# Mutational series of a minibinder against a DUF5678 domain-containing protein

The binder covered a surface of its target, a DUF5678 domain-containing protein, that ran along the N-terminal helix, across a loop and onto the exposed edge of a β-strand and a neighbouring helix. Hydrophobic side chains lined much of this surface, with charged residues around its margins. The 65-residue minibinder met it with two strands, a helix and several loops. All structures and effects described here were computed by a predictive model, and none was confirmed by experiment.

Target sequence: MSKEEIVKKNLDLHAEFMRYAFEHPGVFDQIPKGATLVILPDDEPELYKENLKVVEAQKAKGLPVVIVRMQVPKPVVPSLEVVGA

Starting binder sequence: NNYAGVYLKKEEDDWYLVVDFEGQEFIFELDKNFRIVGRYYADPEKLSEEAARKPNALLDEVLGQ

A model of the two together, with the target as the first chain:
């Protein structure tokens, strides 16, 4: 995964999280001041591993980290199953 | 530190979107509606306008700014 692709995918994730937070304003109130918020996408192993590096770097500095676990938004793709006969 | 990443940072009452790209930190200040109201660079003397074009373009593409 290229560095450009890492940044673009992360920006997509942050845009989705910010849309959620805009509709649920209390989400940001849960975050302590001085904290770094990092999104860990459970369904993107390469991006997950890259973002975990940010978590580890902030922890090594003794800074608080807030982890947001979410999945990359995907189009709805129905699965059809014919039963009978 | 040679990783690329994006994360949010809370400072007092302000939010910053931090983009690490090509060894540089690009810092975007957000308002209460999550719109970008400021753009900062960790080391502007080492950064050309050309180097900043890609991160700014990616941000504008995704966030519609």
């Amino acid at each position: 995964m290229s560095k450009e692709e890492i940044v673009k995918k992360n920006l997509d994730l942050h845009a989705e999280f910010m849309r959620y937070a805009f509709e649920h304003p209390g989400v940001f109130d849960q975050i302590p001041k001085g904290a770094t918020l990092v999104i860990l996408p459970d369904d993107e192993p390469e991006l997950y591993k890259e973002n975990l590096k940010v978590v580890e770097a902030q922890k090594a500095k003794g800074l608080p980290v807030v982890i947001v676990r979410m999945q990359v938004p995907k189009p709805v793709v129905p699965s059809l199953e014919v039963v009978g006969a | 530190n040679n990783y690329a990443g994006v994360y949010l940072k809370k400072e007092e009452d302000d939010w910053y979107l931090v983009v690490d790209f090509e060894g540089q930190e690009f810092i975007f200040e957000l308002d209460k509606n999550f719109r970008i109201v400021g753009r900062y660079y960790a080391d502007p003397e080492k950064l050309s306008e050309e180097a900043a074009r890609k991160p700014n373009a990616l941000l504008d593409e995704v966030l519609g700014q």

In the starting complex, the binder's first strand paired with the target strand, through backbone hydrogen bonds from binder Leu8 to target Leu37 and from binder Lys10 to target Gly34 and Ala35. The binder's helix lay against the target's N-terminal helix. Each step mutated the parent, meaning the best binder up to that point, and was compared with it.

Step 1. The mutation p.Lys10Arg left the prediction essentially unchanged. In the binder's first strand, Lys10 had hydrogen-bonded to the backbone of target Phe28 and Ile31. Arginine preserved the bond to Ile31 and the strand pairing, but lost the bond to Phe28 and lay against the like-charged target Lys33. The starting design remained the parent.

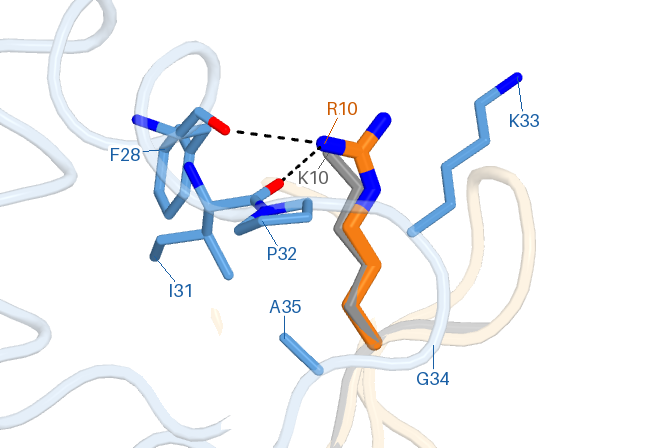
The p.Lys10Arg site, with the old side chain in gray, the new one in orange and target residues, including Phe28, Ile31 and Lys33, in blue. The close-ups each come from a single predicted structure, whose polar contacts are dashed; the text follows the consensus of the predictions, so the two can differ.

Step 2. With p.Tyr7Glu, the design was less likely to bind, by the model, and was set aside. The first-strand tyrosine had rested on target Thr36 and Val54. The variant could not be placed reliably on the target, so its contacts were unknown, although a carboxylate would plausibly be costly to bury against this uncharged patch.

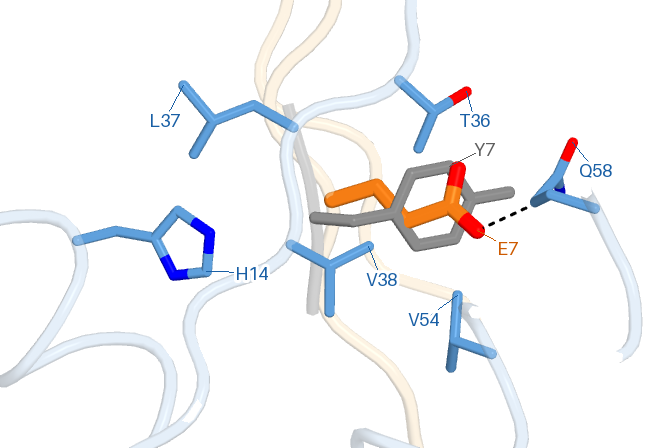
The p.Tyr7Glu site with target Thr36, Val38, Val54 and Gln58.

Step 3. The p.Pro55Ile variant came out ahead in the prediction and became the parent. Proline, in the binder's helix, had made no consistent contact with the target, whereas isoleucine packed against target Val7. Target Lys8 gained a contact with binder Val62 and lost its salt bridge to binder Glu61. Added hydrophobic burial probably helped, as might the removal of a proline from a helix.

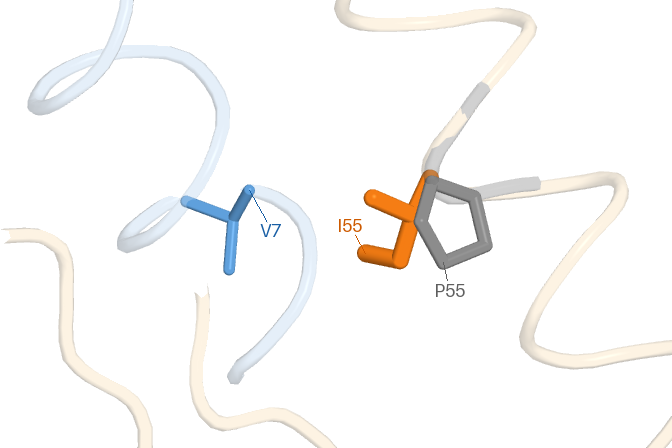
The p.Pro55Ile site with target Val7.

Step 4. Together, p.Val6His/p.Lys9Leu were predicted to destabilize the complex severely and were not retained. In the first strand, His6 gained a hydrogen bond to target Asn10 but lacked valine's contact with target Leu11. Leu9 could not form lysine's hydrogen bonds to target Gly34 and Thr36 and only grazed that strand. Binder Phe21 and Val62 also lost contact with target Lys3 and Lys8, respectively. This step could not apportion the loss between the mutations.

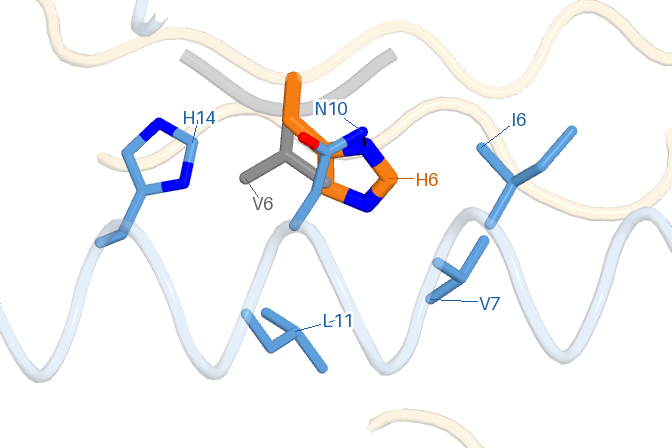
The p.Val6His site with target Val7, Asn10, Leu11 and His14.

Step 5. The mutation p.Lys9Met was neutral in the prediction, and the parent stood. Methionine gave up the hydrogen bonds to target Gly34 and Thr36 and only brushed target Ala35 and Thr36. Those bonds therefore appeared dispensable, which cast suspicion on binder His6 in step 4, although leucine at position 9 was not tested alone.

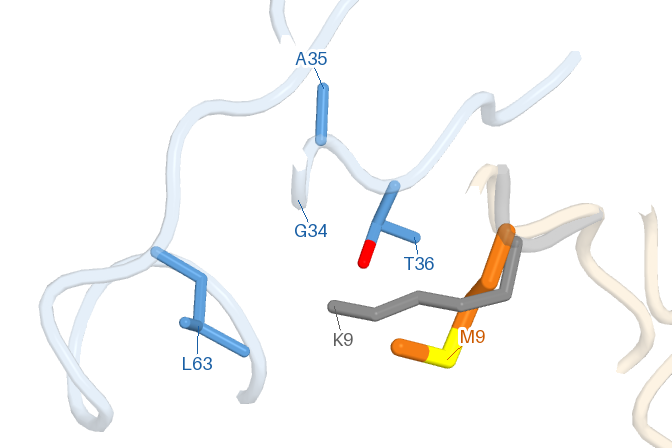
The p.Lys9Met site with target Gly34, Ala35 and Thr36.

Step 6. The p.Ala4Asn/p.Lys32Pro variant, altered in two binder loops, came out level with the parent and was not kept. Asn4 retained alanine's contact with target Lys3 but not with target Ile6, and Pro32 skimmed target Phe22 as lysine had. Binder Val6 and Val19 lost their packing against target Val7, without a net predicted cost.

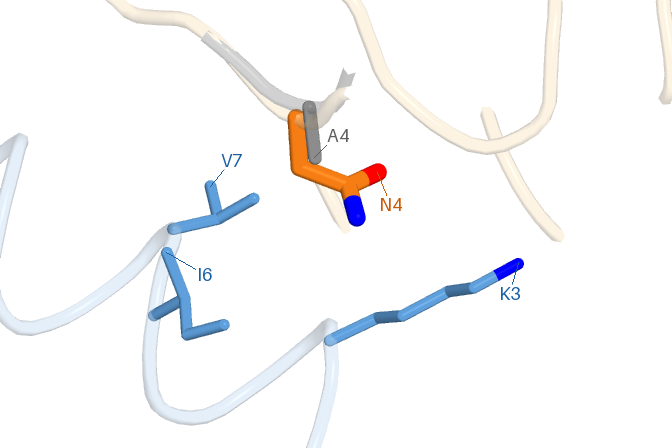
The p.Ala4Asn site with target Lys3, Ile6 and Val7.

Step 7. By the model, p.Asn33Asp made binding neither more nor less likely. Aspartate in this binder loop packed against target Phe22, which asparagine had scarcely reached. A charged group probably gained little from lying against an aromatic ring, and the parent was unchanged.

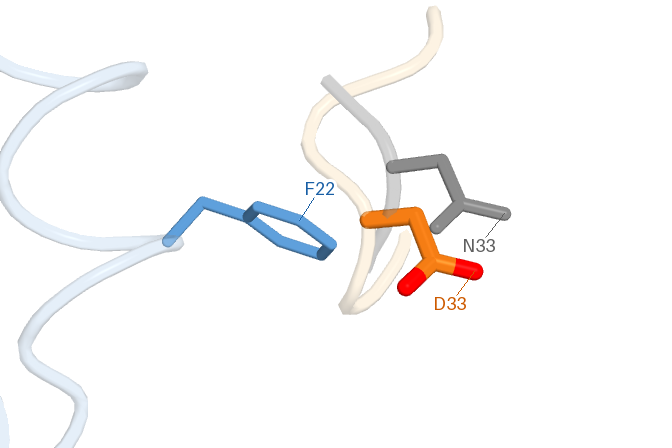
The p.Asn33Asp site with target Phe22.

Step 8. The mutation p.Trp15Phe was predicted to stabilize the complex and was carried forward. Tryptophan, in the binder's second strand, had contacted target Phe28 and Ile31, while phenylalanine packed only against Phe28 in this comparison. The contacts did not explain the gain, though a smaller hydrophobic side chain may have fitted more easily beside the target loop.

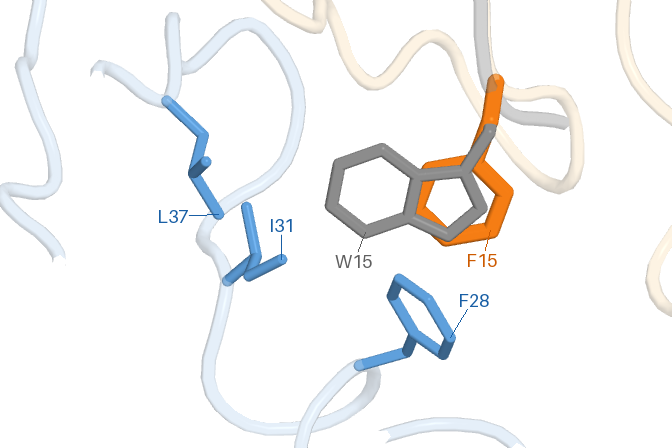
The p.Trp15Phe site with target Phe28, Ile31 and Leu37.

Step 9. Introducing p.Lys54Arg made no appreciable difference to the prediction, so lysine stayed. Arginine in the binder's helix maintained the salt bridge to target Glu4, though it no longer packed against that residue. Either positive side chain seemed adequate here.

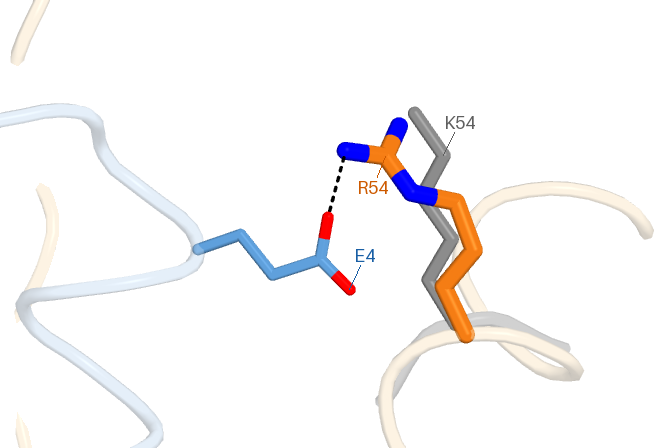
The p.Lys54Arg site with target Glu4.

Step 10. The p.Tyr7Ala variant was about as likely to bind as the parent, by the model, and did not replace it. Packing against target Thr36 and Val54 dwindled to glancing contact, and binder Leu8 drew away from target His14 and Phe17. Since the ring could be spared, the setback in step 2 more probably arose from adding glutamate than from removing tyrosine.

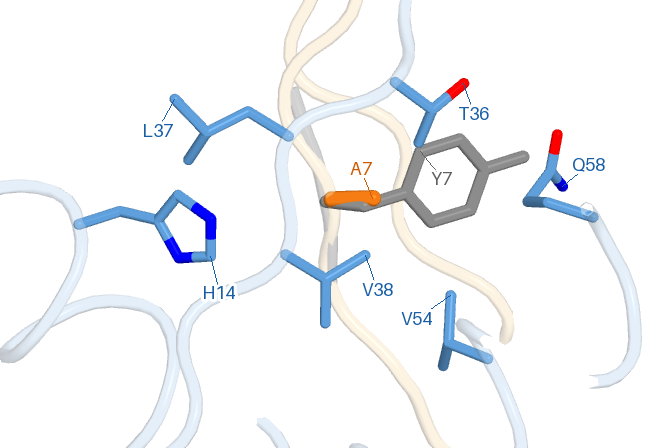
The p.Tyr7Ala site with target His14, Thr36, Val38 and Val54.

Step 11. The pair p.Val6Tyr/p.Asn33Ile came out behind in the prediction and was dropped. Tyr6 hydrogen-bonded to target His14 and contacted target Leu11, but lost valine's packing against target Val7. In the binder loop, Ile33 settled against target Ala21 and Phe22. Other contacts shifted both ways, with binder Leu30 reaching target His14 and binder Ala4 leaving target Lys3. As in step 4, a ring at position 6 may have fitted poorly against the target helix, but neither mutation was isolated.

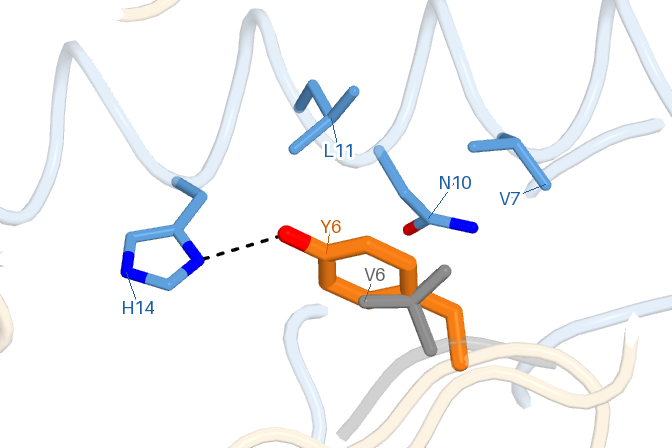
The p.Val6Tyr site with target Val7, Asn10, Leu11 and His14.

Step 12. The mutation p.Lys10Tyr was predicted neither to stabilize nor to destabilize the complex and was not adopted. Tyrosine kept the strand pairing and the packing against target Ile31, while giving up lysine's hydrogen bonds to the target loop. The salt bridge from binder Glu12 to target Lys33 also disappeared. A positive charge at position 10 thus seemed unnecessary.

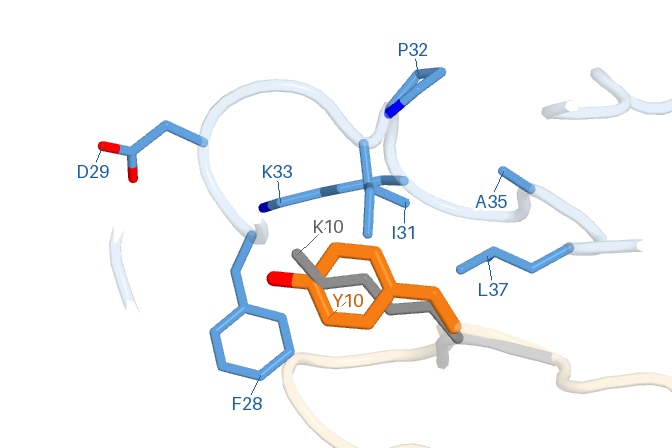
The p.Lys10Tyr site with target Phe28, Ile31, Lys33 and Ala35.

Step 13. With p.Phe15Ile, the design came out even with the parent, which kept phenylalanine. Both side chains packed against target Phe28 from the second strand. Taken with step 8, this suggested that moderate size and hydrophobicity counted for more than aromaticity.

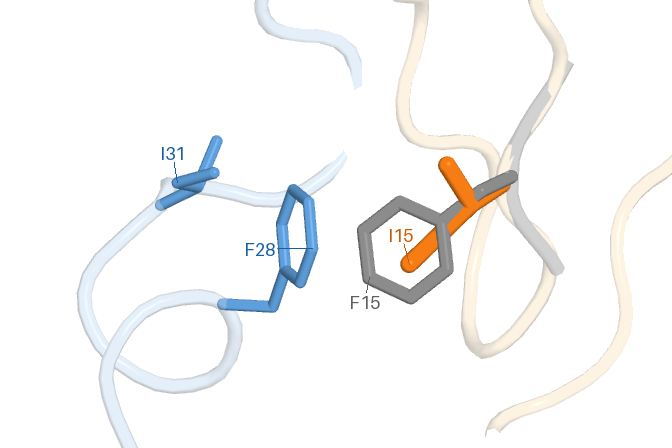
The p.Phe15Ile site with target Phe28 and Ile31.

Step 14. The prediction was indifferent to p.Val19Ile, which was not carried forward. Isoleucine in the second strand contacted target Val7 just as valine had, and binder Glu61 regained its salt bridge to target Lys8. The site apparently had room for the extra carbon but offered it no new partner.

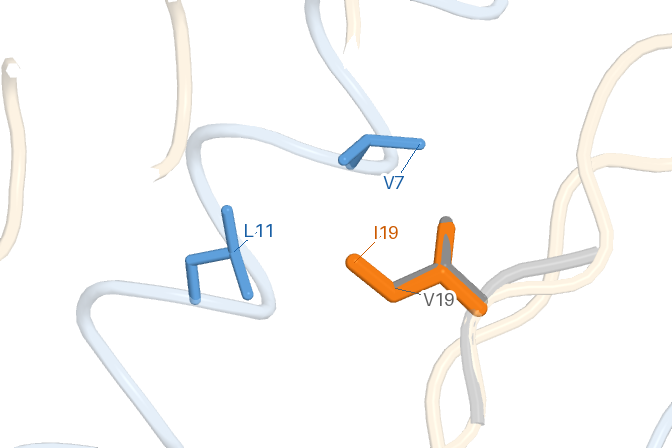
The p.Val19Ile site with target Val7 and Leu11.

Step 15. The p.Leu8Asn/p.Phe34Asn variant was far less likely to bind, by the model, and was discarded. Leu8 had packed against target His14, Phe17 and Leu37 and paired with the Leu37 backbone, whereas Asn8 merely brushed target Gly34 and Ala35. Binder loop residue 34 still contacted target Met18. The whole binder shifted, and its Val6 left target Val7 and Asn10. Polar amides probably could not replace hydrophobic anchors, although the share of each mutation was unresolved.

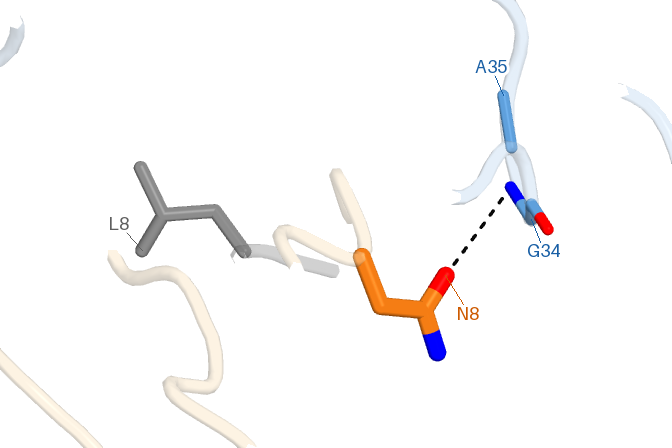
The p.Leu8Asn site with target Gly34 and Ala35, showing the old binder superimposed on the new pose.

Step 16. The mutation p.Lys10Asp was predicted to destabilize the complex, and the parent was retained. Aspartate made only marginal contact, losing both the hydrogen bonds to the target loop and the backbone pairing with target Gly34 and Ala35. Arginine and tyrosine had each preserved that pairing. A short, negative side chain was probably ill suited to packing against the loop or approaching its backbone carbonyls.

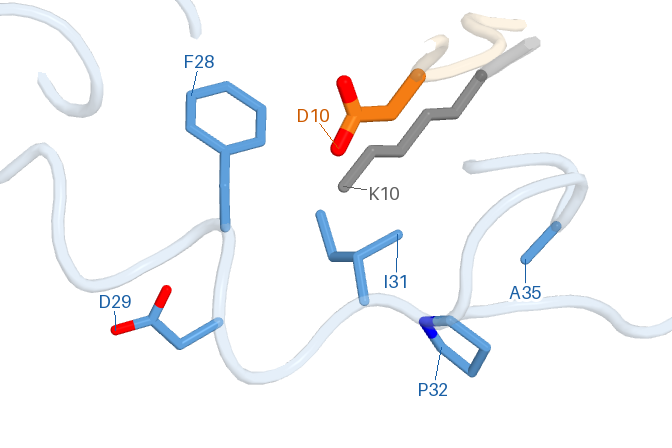
The p.Lys10Asp site with target Phe28, Asp29, Ile31 and Ala35.

Step 17. The combination p.Lys10Arg/p.Leu59Ile came out ahead in the prediction, and both mutations entered the parent. Arg10 lost the hydrogen bond to target Phe28, kept the others and packed against target Ile31 and Lys33. In the helix, Ile59 contacted target Leu11 as leucine had. Binder Leu8 exchanged target His14 and Phe17 for Phe28. Arginine alone had been neutral on an earlier parent, so the gain might have come from Ile59 or from the combined context, and the contacts gave no clear answer.

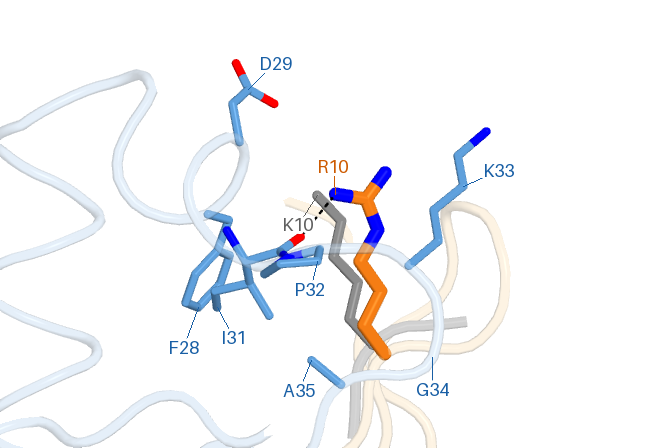
The p.Lys10Arg site with target Phe28, Ile31, Lys33, Gly34 and Ala35.

Step 18. With p.Asp20Ile, the design was more likely to bind, by the model, and the mutation was kept. Aspartate in the second strand had lacked any lasting target contact, whereas isoleucine reached target Val54. Binder Tyr3 also gained target Lys53, while binder Leu8 and Phe15 lost contacts with target Phe28 and Ile31, respectively. Exchanging a charge for a nonpolar side chain probably extended the hydrophobic interface.

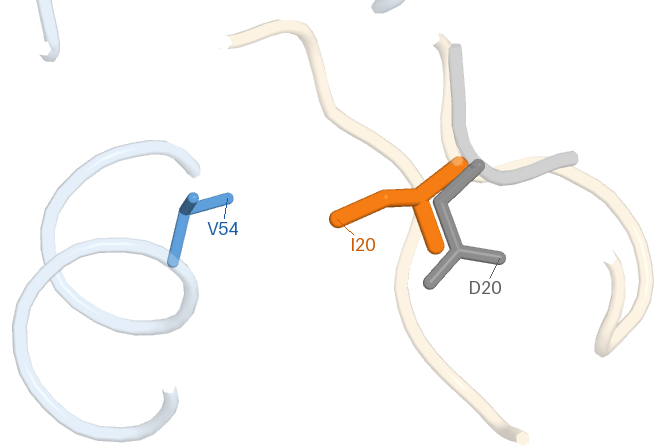
The p.Asp20Ile site with target Val54.

The best design overall was the product of step 18. It carried p.Lys10Arg/p.Trp15Phe/p.Asp20Ile/p.Pro55Ile/p.Leu59Ile and came out far ahead of the starting design in the prediction, with a confidently modelled interface.

Final binder sequence: NNYAGVYLKREEDDFYLVVIFEGQEFIFELDKNFRIVGRYYADPEKLSEEAARKINALIDEVLGQ

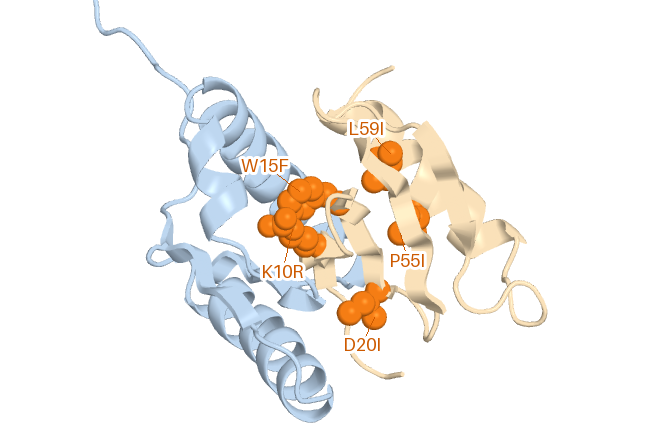
The whole final complex, with the target in pale blue, the binder in pale orange and the side chains that differ from the start as orange spheres.

Against this target, the predictions favored a binder that paired with the exposed strand and covered the surrounding surface with hydrophobic side chains. Binder positions 8 and 10 supplied the backbone pairing with target Gly34, Ala35 and Leu37. Leucine served at position 8, while position 10 accepted lysine, arginine or tyrosine, all long enough to lie against the target loop. On the target's N-terminal helix, Val7 and Leu11 were covered by aliphatic side chains at binder positions 6, 19, 55, 58, 59 and 62, and target Met18, Ala21 and Phe22 were covered by binder Phe34. The gains traceable to single mutations came from isoleucine at 55 against target Val7, isoleucine at 20 against target Val54, and phenylalanine at 15 against target Phe28, where isoleucine did about as well.

The predictions were tolerant of alanine at binder position 7, methionine at 9, aspartate at 33 and arginine at 54. They disfavored acidic residues at 7 and 10, and preferred the replacements to tryptophan at 15, aspartate at 20 and proline at 55. On the less certain evidence of paired mutations, they also favored keeping valine rather than a ring at position 6 and avoiding polar residues in place of binder Leu8 and Phe34.